A minibinder for an Acinetobacter antitermination protein, round by round

The target was the antitermination protein from Acinetobacter, or possibly one domain of it.

Target sequence: MGVIVEVKPTVRMMQNELAQWGKWARHASYNPSELTYTSHTYGLMRLKEGVKSSGVQVVLDDDALIAIDHLVTQLKFSRPDLFQWIEFHYLKGIPIAVLANQTKIARYKIDGYLLAAESWLDCRLEEIIKINNC

Starting binder sequence: SLEKEMEAYSKQALKNLEKLAKAHPSFEGNFEAFSNLFVKSGSPEKAFQVLKKLINNDYDEEDDAMKNPEVKKLLKKLKKILKKLEKIIEALNQ

Co-folded model of the target and the binder:
Amino acid sequence: MGVIVEVKPTVRMMQNELAQWGKWARHASYNPSELTYTSHTYGLMRLKEGVKSSGVQVVLDDDALIAIDHLVTQLKFSRPDLFQWIEFHYLKGIPIAVLANQTKIARYKIDGYLLAAESWLDCRLEEIIKINNC
Amino acid sequence: SLEKEMEAYSKQALKNLEKLAKAHPSFEGNFEAFSNLFVKSGSPEKAFQVLKKLINNDYDEEDDAMKNPEVKKLLKKLKKILKKLEKIIEALNQ
Repeated sequence: MGVIVEVKPTVRMMQNELAQWGKWARHASYNPSELTYTSHTYGLMRLKEGVKSSGVQVVLDDDALIAIDHLVTQLKFSRPDLFQWIEFHYLKGIPIAVLANQTKIARYKIDGYLLAAESWLDCRLEEIIKINNC
Repeated sequence: SLEKEMEAYSKQALKNLEKLAKAHPSFEGNFEAFSNLFVKSGSPEKAFQVLKKLINNDYDEEDDAMKNPEVKKLLKKLKKILKKLEKIIEALNQ
């Protein structure tokens, strides 16, 4: 059974954008002209072996995806607990039901961690967008 | 105005979410998310979605959080606030 990322083009926290970022990051790891290090490629190859394809299409431009990647990196350093959930669900593409079963953490708790991570990123991306649109 | 009502109910939701997170740590993420969106981003519409997801979760009655009477009381309060916000947001979208 595949991972289905629900895409809703309404007023929502970065869920669609993070799904696109995750798919882009997985594909970038297999395109060496866009990678920084070969050691990254080995780790990301293992990620792709465990990831089901998502239904989202990557339509964000590279500048937007790079901005999201930088914010996810900032989350990793300041809130590694929240970053872990972004990595599992969006980068590795693991469905919440599978995460709940593997971790023994109730679905609603994982939803809460993801919402905290998503809102953390959303606040900061809006700030970047406002500055760049000046 | 509808915007003033939305802000007032969102402030009530924020206070009750803080109490909920204090009553049980499983809800700290929901409180943080709502606070980020309502307070930092100034978007009660985005914060409303956090509240909606919280209330619409399928909770297992055997979960430790669901055995806490304060948690149940606060979720009931938050459900009432959610219904008020739903009506306001519907009216604003007409």

Every structure and every outcome here was computed; a change in binding means a predicted change, and nobody measured one.

1. Round 1 was N57A. Re: N57A on this binder, it was predicted to bind the target more tightly. Position 57 lay in a binder loop, where Asn57 had packed against the target's Tyr108. The shorter Ala57 only grazed that tyrosine, so the contacts alone did not explain the gain. One possible reason is that the polar asparagine had sat against an aromatic ring with no hydrogen bond to show for it. N57A was carried forward.

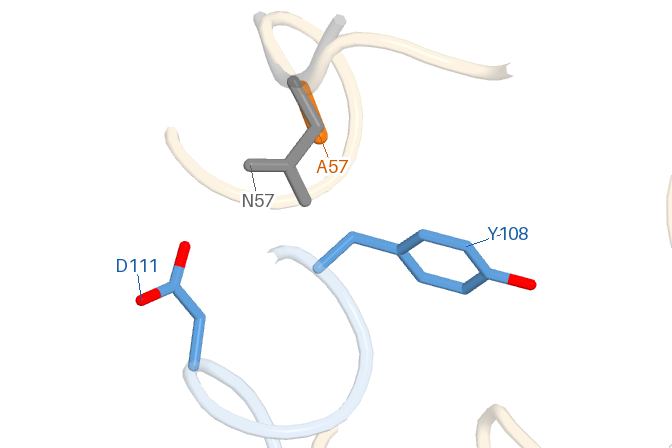
Close-up of N57A, with the old side chain in gray, the new one in orange, and the target's Tyr108 and Asp111 in blue. Here and below, any dashes link polar atoms that lie close in one sampled model; the text counts only contacts that most of the models share.

2. Round 2 was E32K, on the binder's second helix. For the E32K variant, binding to the target probably deteriorated. Glu32 had formed a salt bridge with the target's Arg79, in a loop, and had packed against Ala116. Lys32 lost the salt bridge and made only slight contact with Ala116 and Ser119 of the target. Elsewhere, the binder's Ser26 lost its packing on the target's Tyr108. The likely reason was charge: a positive side chain had replaced a negative one close to an arginine. The best design so far kept Glu32.

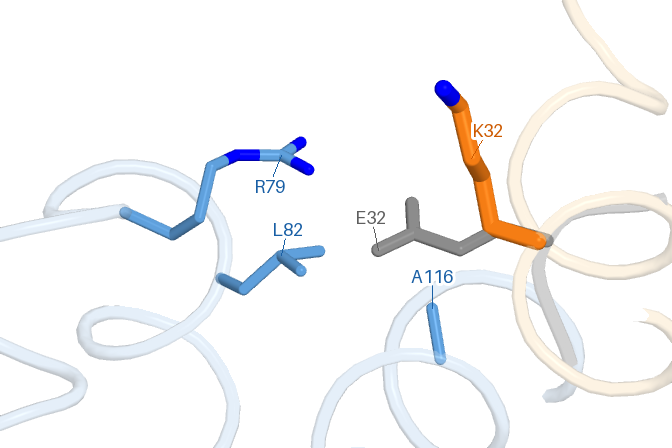
Close-up of E32K, with the target's Arg79, Leu82 and Ala116.

3. Round 3 was G29A, also on the second helix. Consider G29A: relative to the best design so far, the affinity of this binder for the target was predicted to be raised. Gly29, which has no side chain, had made only slight contact with the target's Gly112 and Ala116. Ala29 packed against Gly112 and Tyr113, and the binder's Lys53 gained packing on the target's Leu115. A single methyl group was probably small enough to fill the space without crowding it. G29A joined N57A in the best design so far.

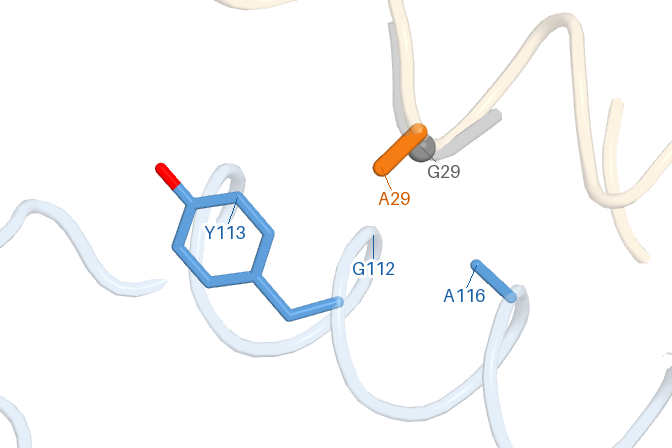
Close-up of G29A, with the target's Gly112, Tyr113 and Ala116.

4. Round 4 was Y59G, in the same binder loop as position 57. Swap in Y59G and the binder was predicted to bind about as well as the best design so far. Tyr59 had packed against the target's Tyr108, while Gly59 had no steady contact with the target at all. Two binder neighbors moved in: Asp63 formed a salt bridge with the target's Lys109, and Met66 packed on Tyr108. Those new contacts may have made up for the lost aromatic ring. The substitution was not kept.

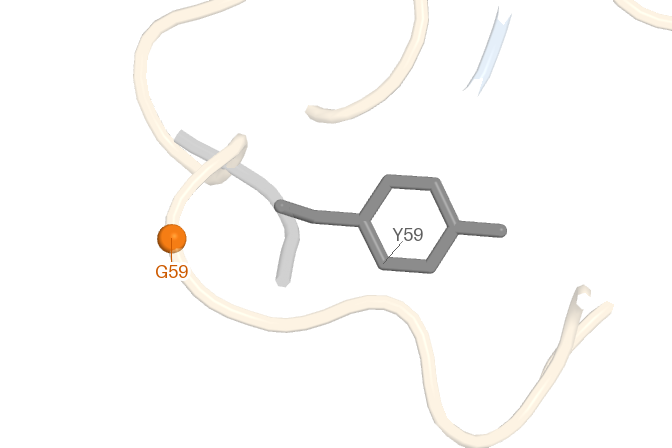
Close-up of Y59G, with the old binder laid onto the new pose and no target residue close enough to be drawn.

5. Round 5 was A29F, which returned to the position altered in round 3. Re: A29F on this binder, it was predicted to bind the target far more loosely. Ala29 had packed neatly against the target's Gly112 and Tyr113. With Phe29, the modelling gave no placement that could be trusted, so there were no new contacts to interpret. The likeliest reason was size, since a bulky ring had replaced a methyl group at a close-packed spot. Ala29 stayed.

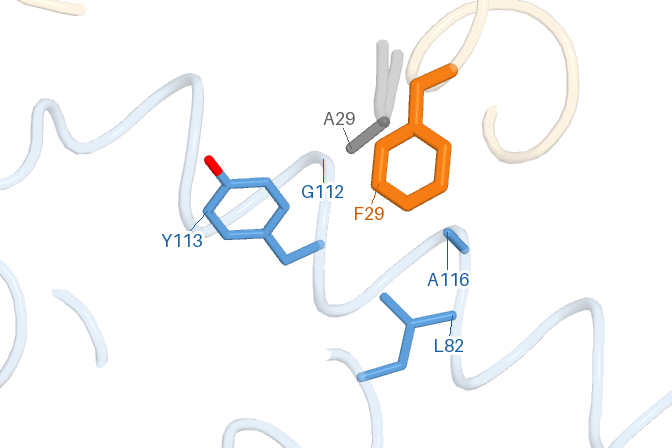
Close-up of A29F, with the target's Leu82, Gly112, Tyr113 and Ala116.

6. Round 6 was K53T, on the binder's third helix. For the K53T variant, binding to the target probably persisted, with little change. Lys53 had packed on the target's Asp111 and Leu115 and had formed a salt bridge with Asp111. Thr53 gave up the salt bridge but still packed on both residues. This suggested that the charge pairing had added little here beyond the packing. The best design so far kept its lysine.

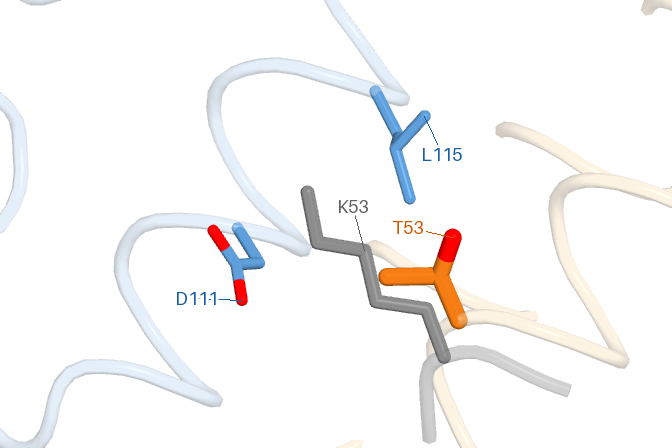
Close-up of K53T, with the target's Asp111 and Leu115.

7. Round 7 was N36Y, near the middle of the second helix. Consider N36Y: relative to the best design so far, the predicted affinity was neither clearly raised nor clearly lowered. Asn36 had hydrogen-bonded to the target's Ser119 and packed on it. Tyr36 lost the hydrogen bond, kept the packing and added contact with Trp120 of the target. Around it, the binder's Lys46 gained packing on the target's Asp122, while Glu32 lost its packing on Ala116. Extra aromatic contact had probably been traded for a polar one. Asn36 remained.

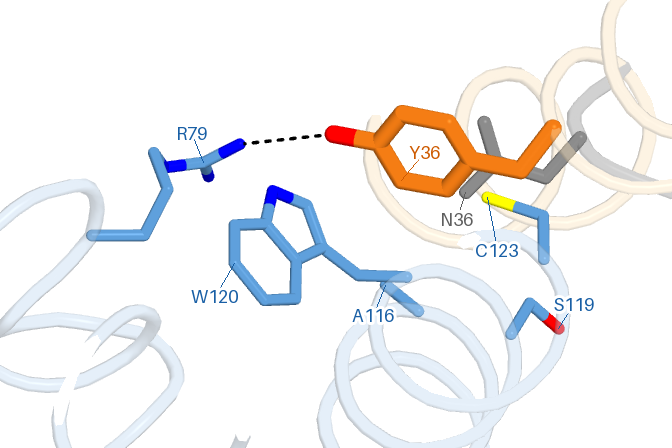
Close-up of N36Y, with the target's Arg79, Ala116, Ser119, Trp120 and Cys123.

8. Round 8 was N30Q, one residue along from Ala29. Swap in N30Q and the binder was predicted to end up binding much like the best design so far. Asn30 had scarcely touched the target's Gly112. The longer Gln30 packed on that glycine, and its side chain hydrogen-bonded to the backbone of the target's Tyr108. On paper that was a richer set of contacts, yet no clear gain followed, and the contacts did not say why. Asn30 stayed for the time being.

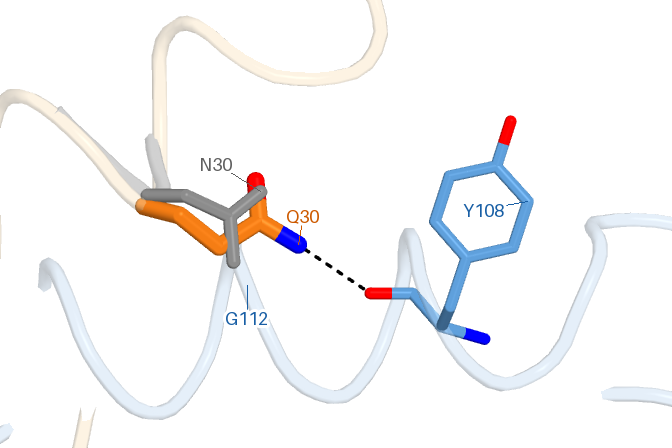
Close-up of N30Q, with the target's Tyr108 and Gly112.

9. Round 9 brought two substitutions together, N30F and L37F, both on the second helix. Re: N30F with L37F on this binder, the pair was predicted to bind the target more tightly. Where Asn30 had barely made contact, Phe30 packed on the target's Tyr108, Asp111, Gly112 and Leu115. Leu37 had packed on the target's Met13 and Ser119; Phe37 kept both and added Asp122. The binder's Ser26 and Ser41 gained hydrogen bonds to the target's Tyr108 and Asp122. Against that, Lys53 lost its salt bridge with Asp111, and Lys46 now sat near the like-charged Arg12 of the target. Larger nonpolar surfaces probably helped, but the two substitutions were not separated, so neither can claim the gain. Both were carried forward.

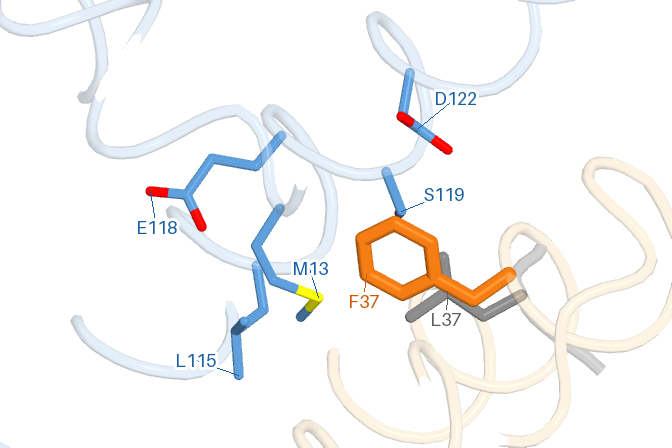
Close-up of L37F, with the target's Met13, Leu115, Glu118, Ser119 and Asp122.

10. Round 10 was A33V, on the face of the second helix turned toward the target. For the A33V variant, binding to the target probably deteriorated, and by a large margin. Ala33 had packed on the target's Leu115. Val33 touched more, reaching Ala116 and Ser119 as well, and the binder's Asp63 gained a salt bridge with Lys109. But Ser26 lost its hydrogen bond to the target's Tyr108, Ala29 its packing on Tyr113, and Phe30 its packing on Tyr108. The added bulk had probably disturbed its neighbors. Ala33 stayed.

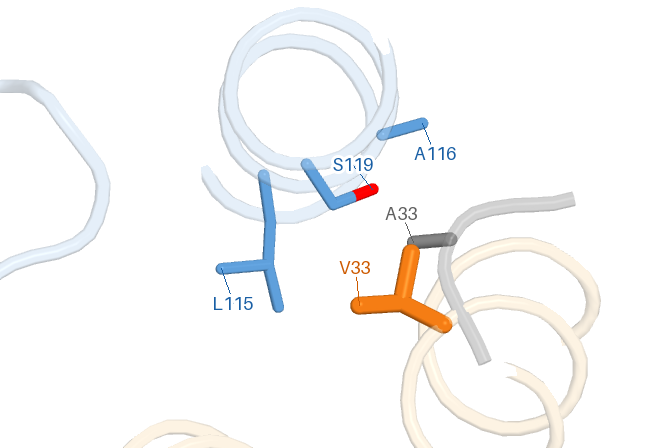
Close-up of A33V, with the target's Leu115, Ala116 and Ser119.

11. Round 11 was Q49M, on the third helix. Consider Q49M: relative to the best design so far, the affinity was predicted to be about the same. Gln49 had packed on the target's Met13, in a loop, and Met49 did likewise. The two side chains are similar in length, which may be why one stood in for the other so easily, although one is polar and the other is not. The best design so far kept Gln49.

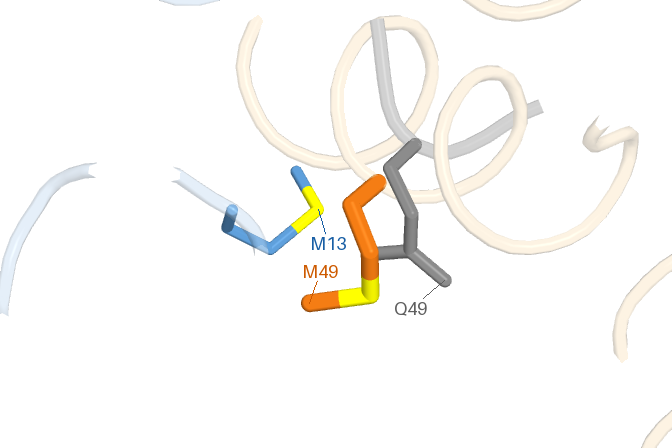
Close-up of Q49M, with the target's Met13.

12. Round 12 paired F30L with N36A. Swap in both and the binder was predicted to end up far weaker. Phe30 had packed on the target's Tyr108, Asp111, Gly112 and Leu115; Leu30 kept only Gly112. Asn36 had hydrogen-bonded to the target's Ser119, whereas Ala36 made only faint contact with Ser119 and Cys123. The binder's Ser26, Glu32 and Lys40 also lost contacts with Tyr108, Ala116 and Cys123 of the target, though Asp63 gained a salt bridge with Lys109. Both new side chains were smaller and reached less of the target, but the round could not show which one did the harm. Neither was kept.

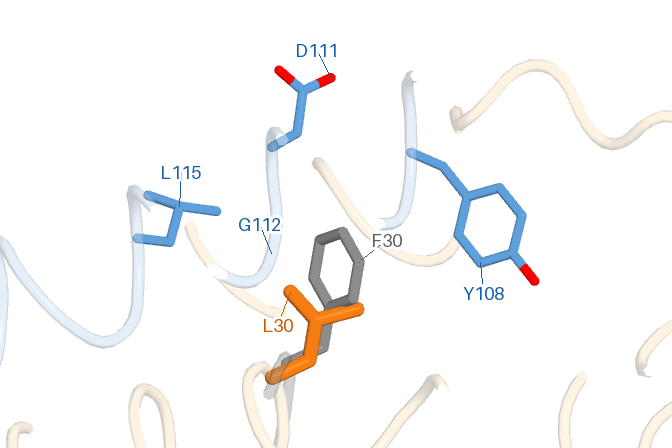
Close-up of F30L, with the target's Tyr108, Asp111, Gly112 and Leu115.

13. Round 13 paired F30W with D63G. Re: F30W with D63G on this binder, it was predicted to bind the target about as tightly as the best design so far. Trp30 kept the packing on the target's Asp111, Gly112 and Leu115, and its side chain hydrogen-bonded to the backbone of Tyr108. In the loop, Asp63 had hydrogen-bonded to Tyr108 and packed on it; Gly63 had no steady contact with the target. Nearby, the binder's Ser41 gained packing on Cys123 and Lys53 lost it on Leu115. Another large aromatic ring at position 30 may have balanced the loss at 63, but the pair was not split. Phe30 and Asp63 stayed.

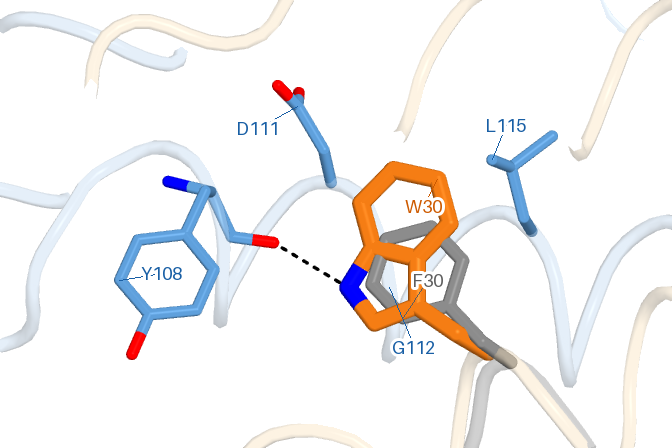
Close-up of F30W, with the target's Tyr108, Asp111, Gly112 and Leu115.

14. Round 14 paired N36D with S41T. For this variant, binding to the target probably persisted, again with little change. Asp36 kept the hydrogen bond to the target's Ser119 and the packing on it, and added packing on Cys123. Ser41 had hydrogen-bonded to the target's Asp122, while Thr41 only brushed Asp122, Cys123 and Glu126. Asparagine and aspartate are close in size and both polar, which fits the preserved contact at 36. Neither substitution was carried forward.

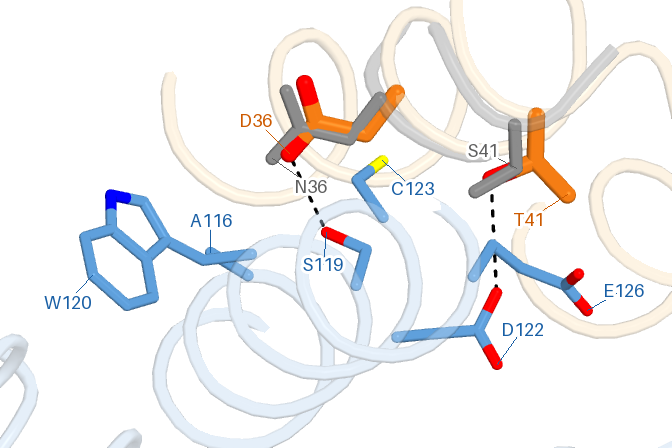
Close-up of N36D and S41T, with the target's Ala116, Ser119, Trp120, Asp122, Cys123 and Glu126.

15. Round 15 was A33F, at the position tried in round 10. Consider A33F: relative to the best design so far, the affinity was predicted to be lowered by a large margin. Ala33 had packed on the target's Leu115. For Phe33 the modelling gave no dependable placement, so its contacts could not be read. Size was again the likely reason, since valine had already fared badly here. Ala33 stayed.

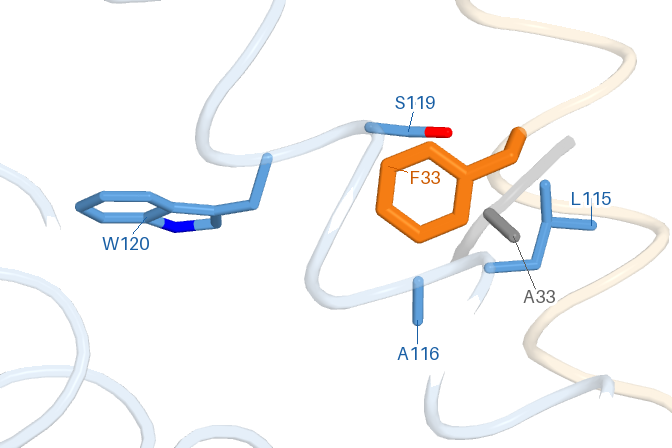
Close-up of A33F, with the target's Leu115, Ala116, Ser119 and Trp120.

16. Round 16 paired E32Q with D63L. Swap in both and the binder was predicted to bind about as well as the best design so far. Glu32 had formed a salt bridge with the target's Arg79 and packed on Ala116; Gln32 made a hydrogen bond to Arg79 instead. Leu63 lost the hydrogen bond that Asp63 had made to the target's Tyr108 but still packed on it. Unlike the lysine of round 2, glutamine brought no positive charge near Arg79, which may be why it was tolerated. Neither was kept.

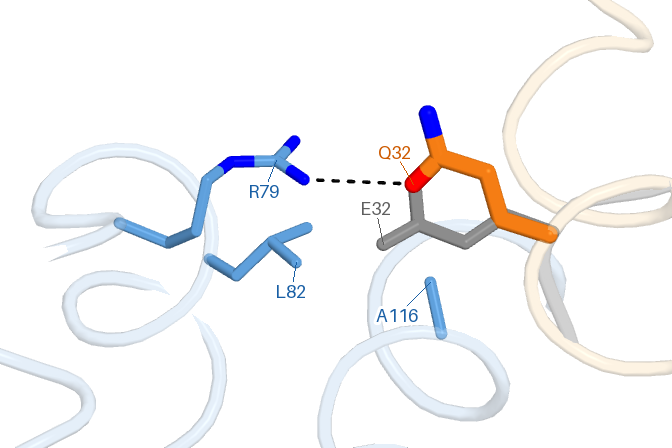
Close-up of E32Q, with the target's Arg79, Leu82 and Ala116.

The best design overall was therefore the one left standing after round 9, carrying N57A, G29A, N30F and L37F. It was predicted to bind far better than the starting design.

Final binder sequence: SLEKEMEAYSKQALKNLEKLAKAHPSFEAFFEAFSNFFVKSGSPEKAFQVLKKLINADYDEEDDAMKNPEVKKLLKKLKKILKKLEKIIEALNQ

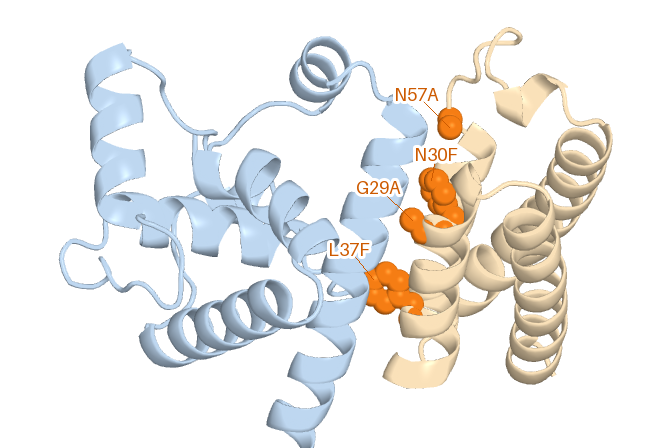
The whole final complex, with the target in pale blue, the binder in pale orange, and the side chains that differ from the start as orange spheres.

So what did this target want from a binder? The predictions favored a second helix that lay close to the target, with small side chains where space was short and large rings where there was room. Positions 29 and 33 called for alanine: glycine at 29 did less well, and phenylalanine at 29, or valine or phenylalanine at 33, was heavily penalized. Position 30 seemed to suit a large aromatic side chain facing the target's Tyr108, Asp111, Gly112 and Leu115. Phenylalanine at 37 suited Met13, Ser119 and Asp122. The evidence for 30 and 37 came from paired substitutions, so their separate shares remain open.

Charge mattered most clearly at position 32. Glutamate worked beside the target's Arg79, glutamine was tolerated in a pair, and lysine was best avoided. Lys46, on the third helix, made salt bridges with the target's Asp122 and Glu126, which makes it sensible to keep, though it was never tested.

Other positions were more forgiving. Position 36 accepted asparagine, tyrosine or, in a pair, aspartate; alanine there appeared only in a pair that failed badly, so its own effect is unknown. Lysine or threonine served at 53, and glutamine or methionine at 49. In the loop, alanine was preferred to asparagine at 57, and even glycine was tolerated at 59. A final caution: valine at 33 and glutamine at 30 both gained contacts of their own without improving predicted binding, so a new contact was worth little unless the rest of the interface held.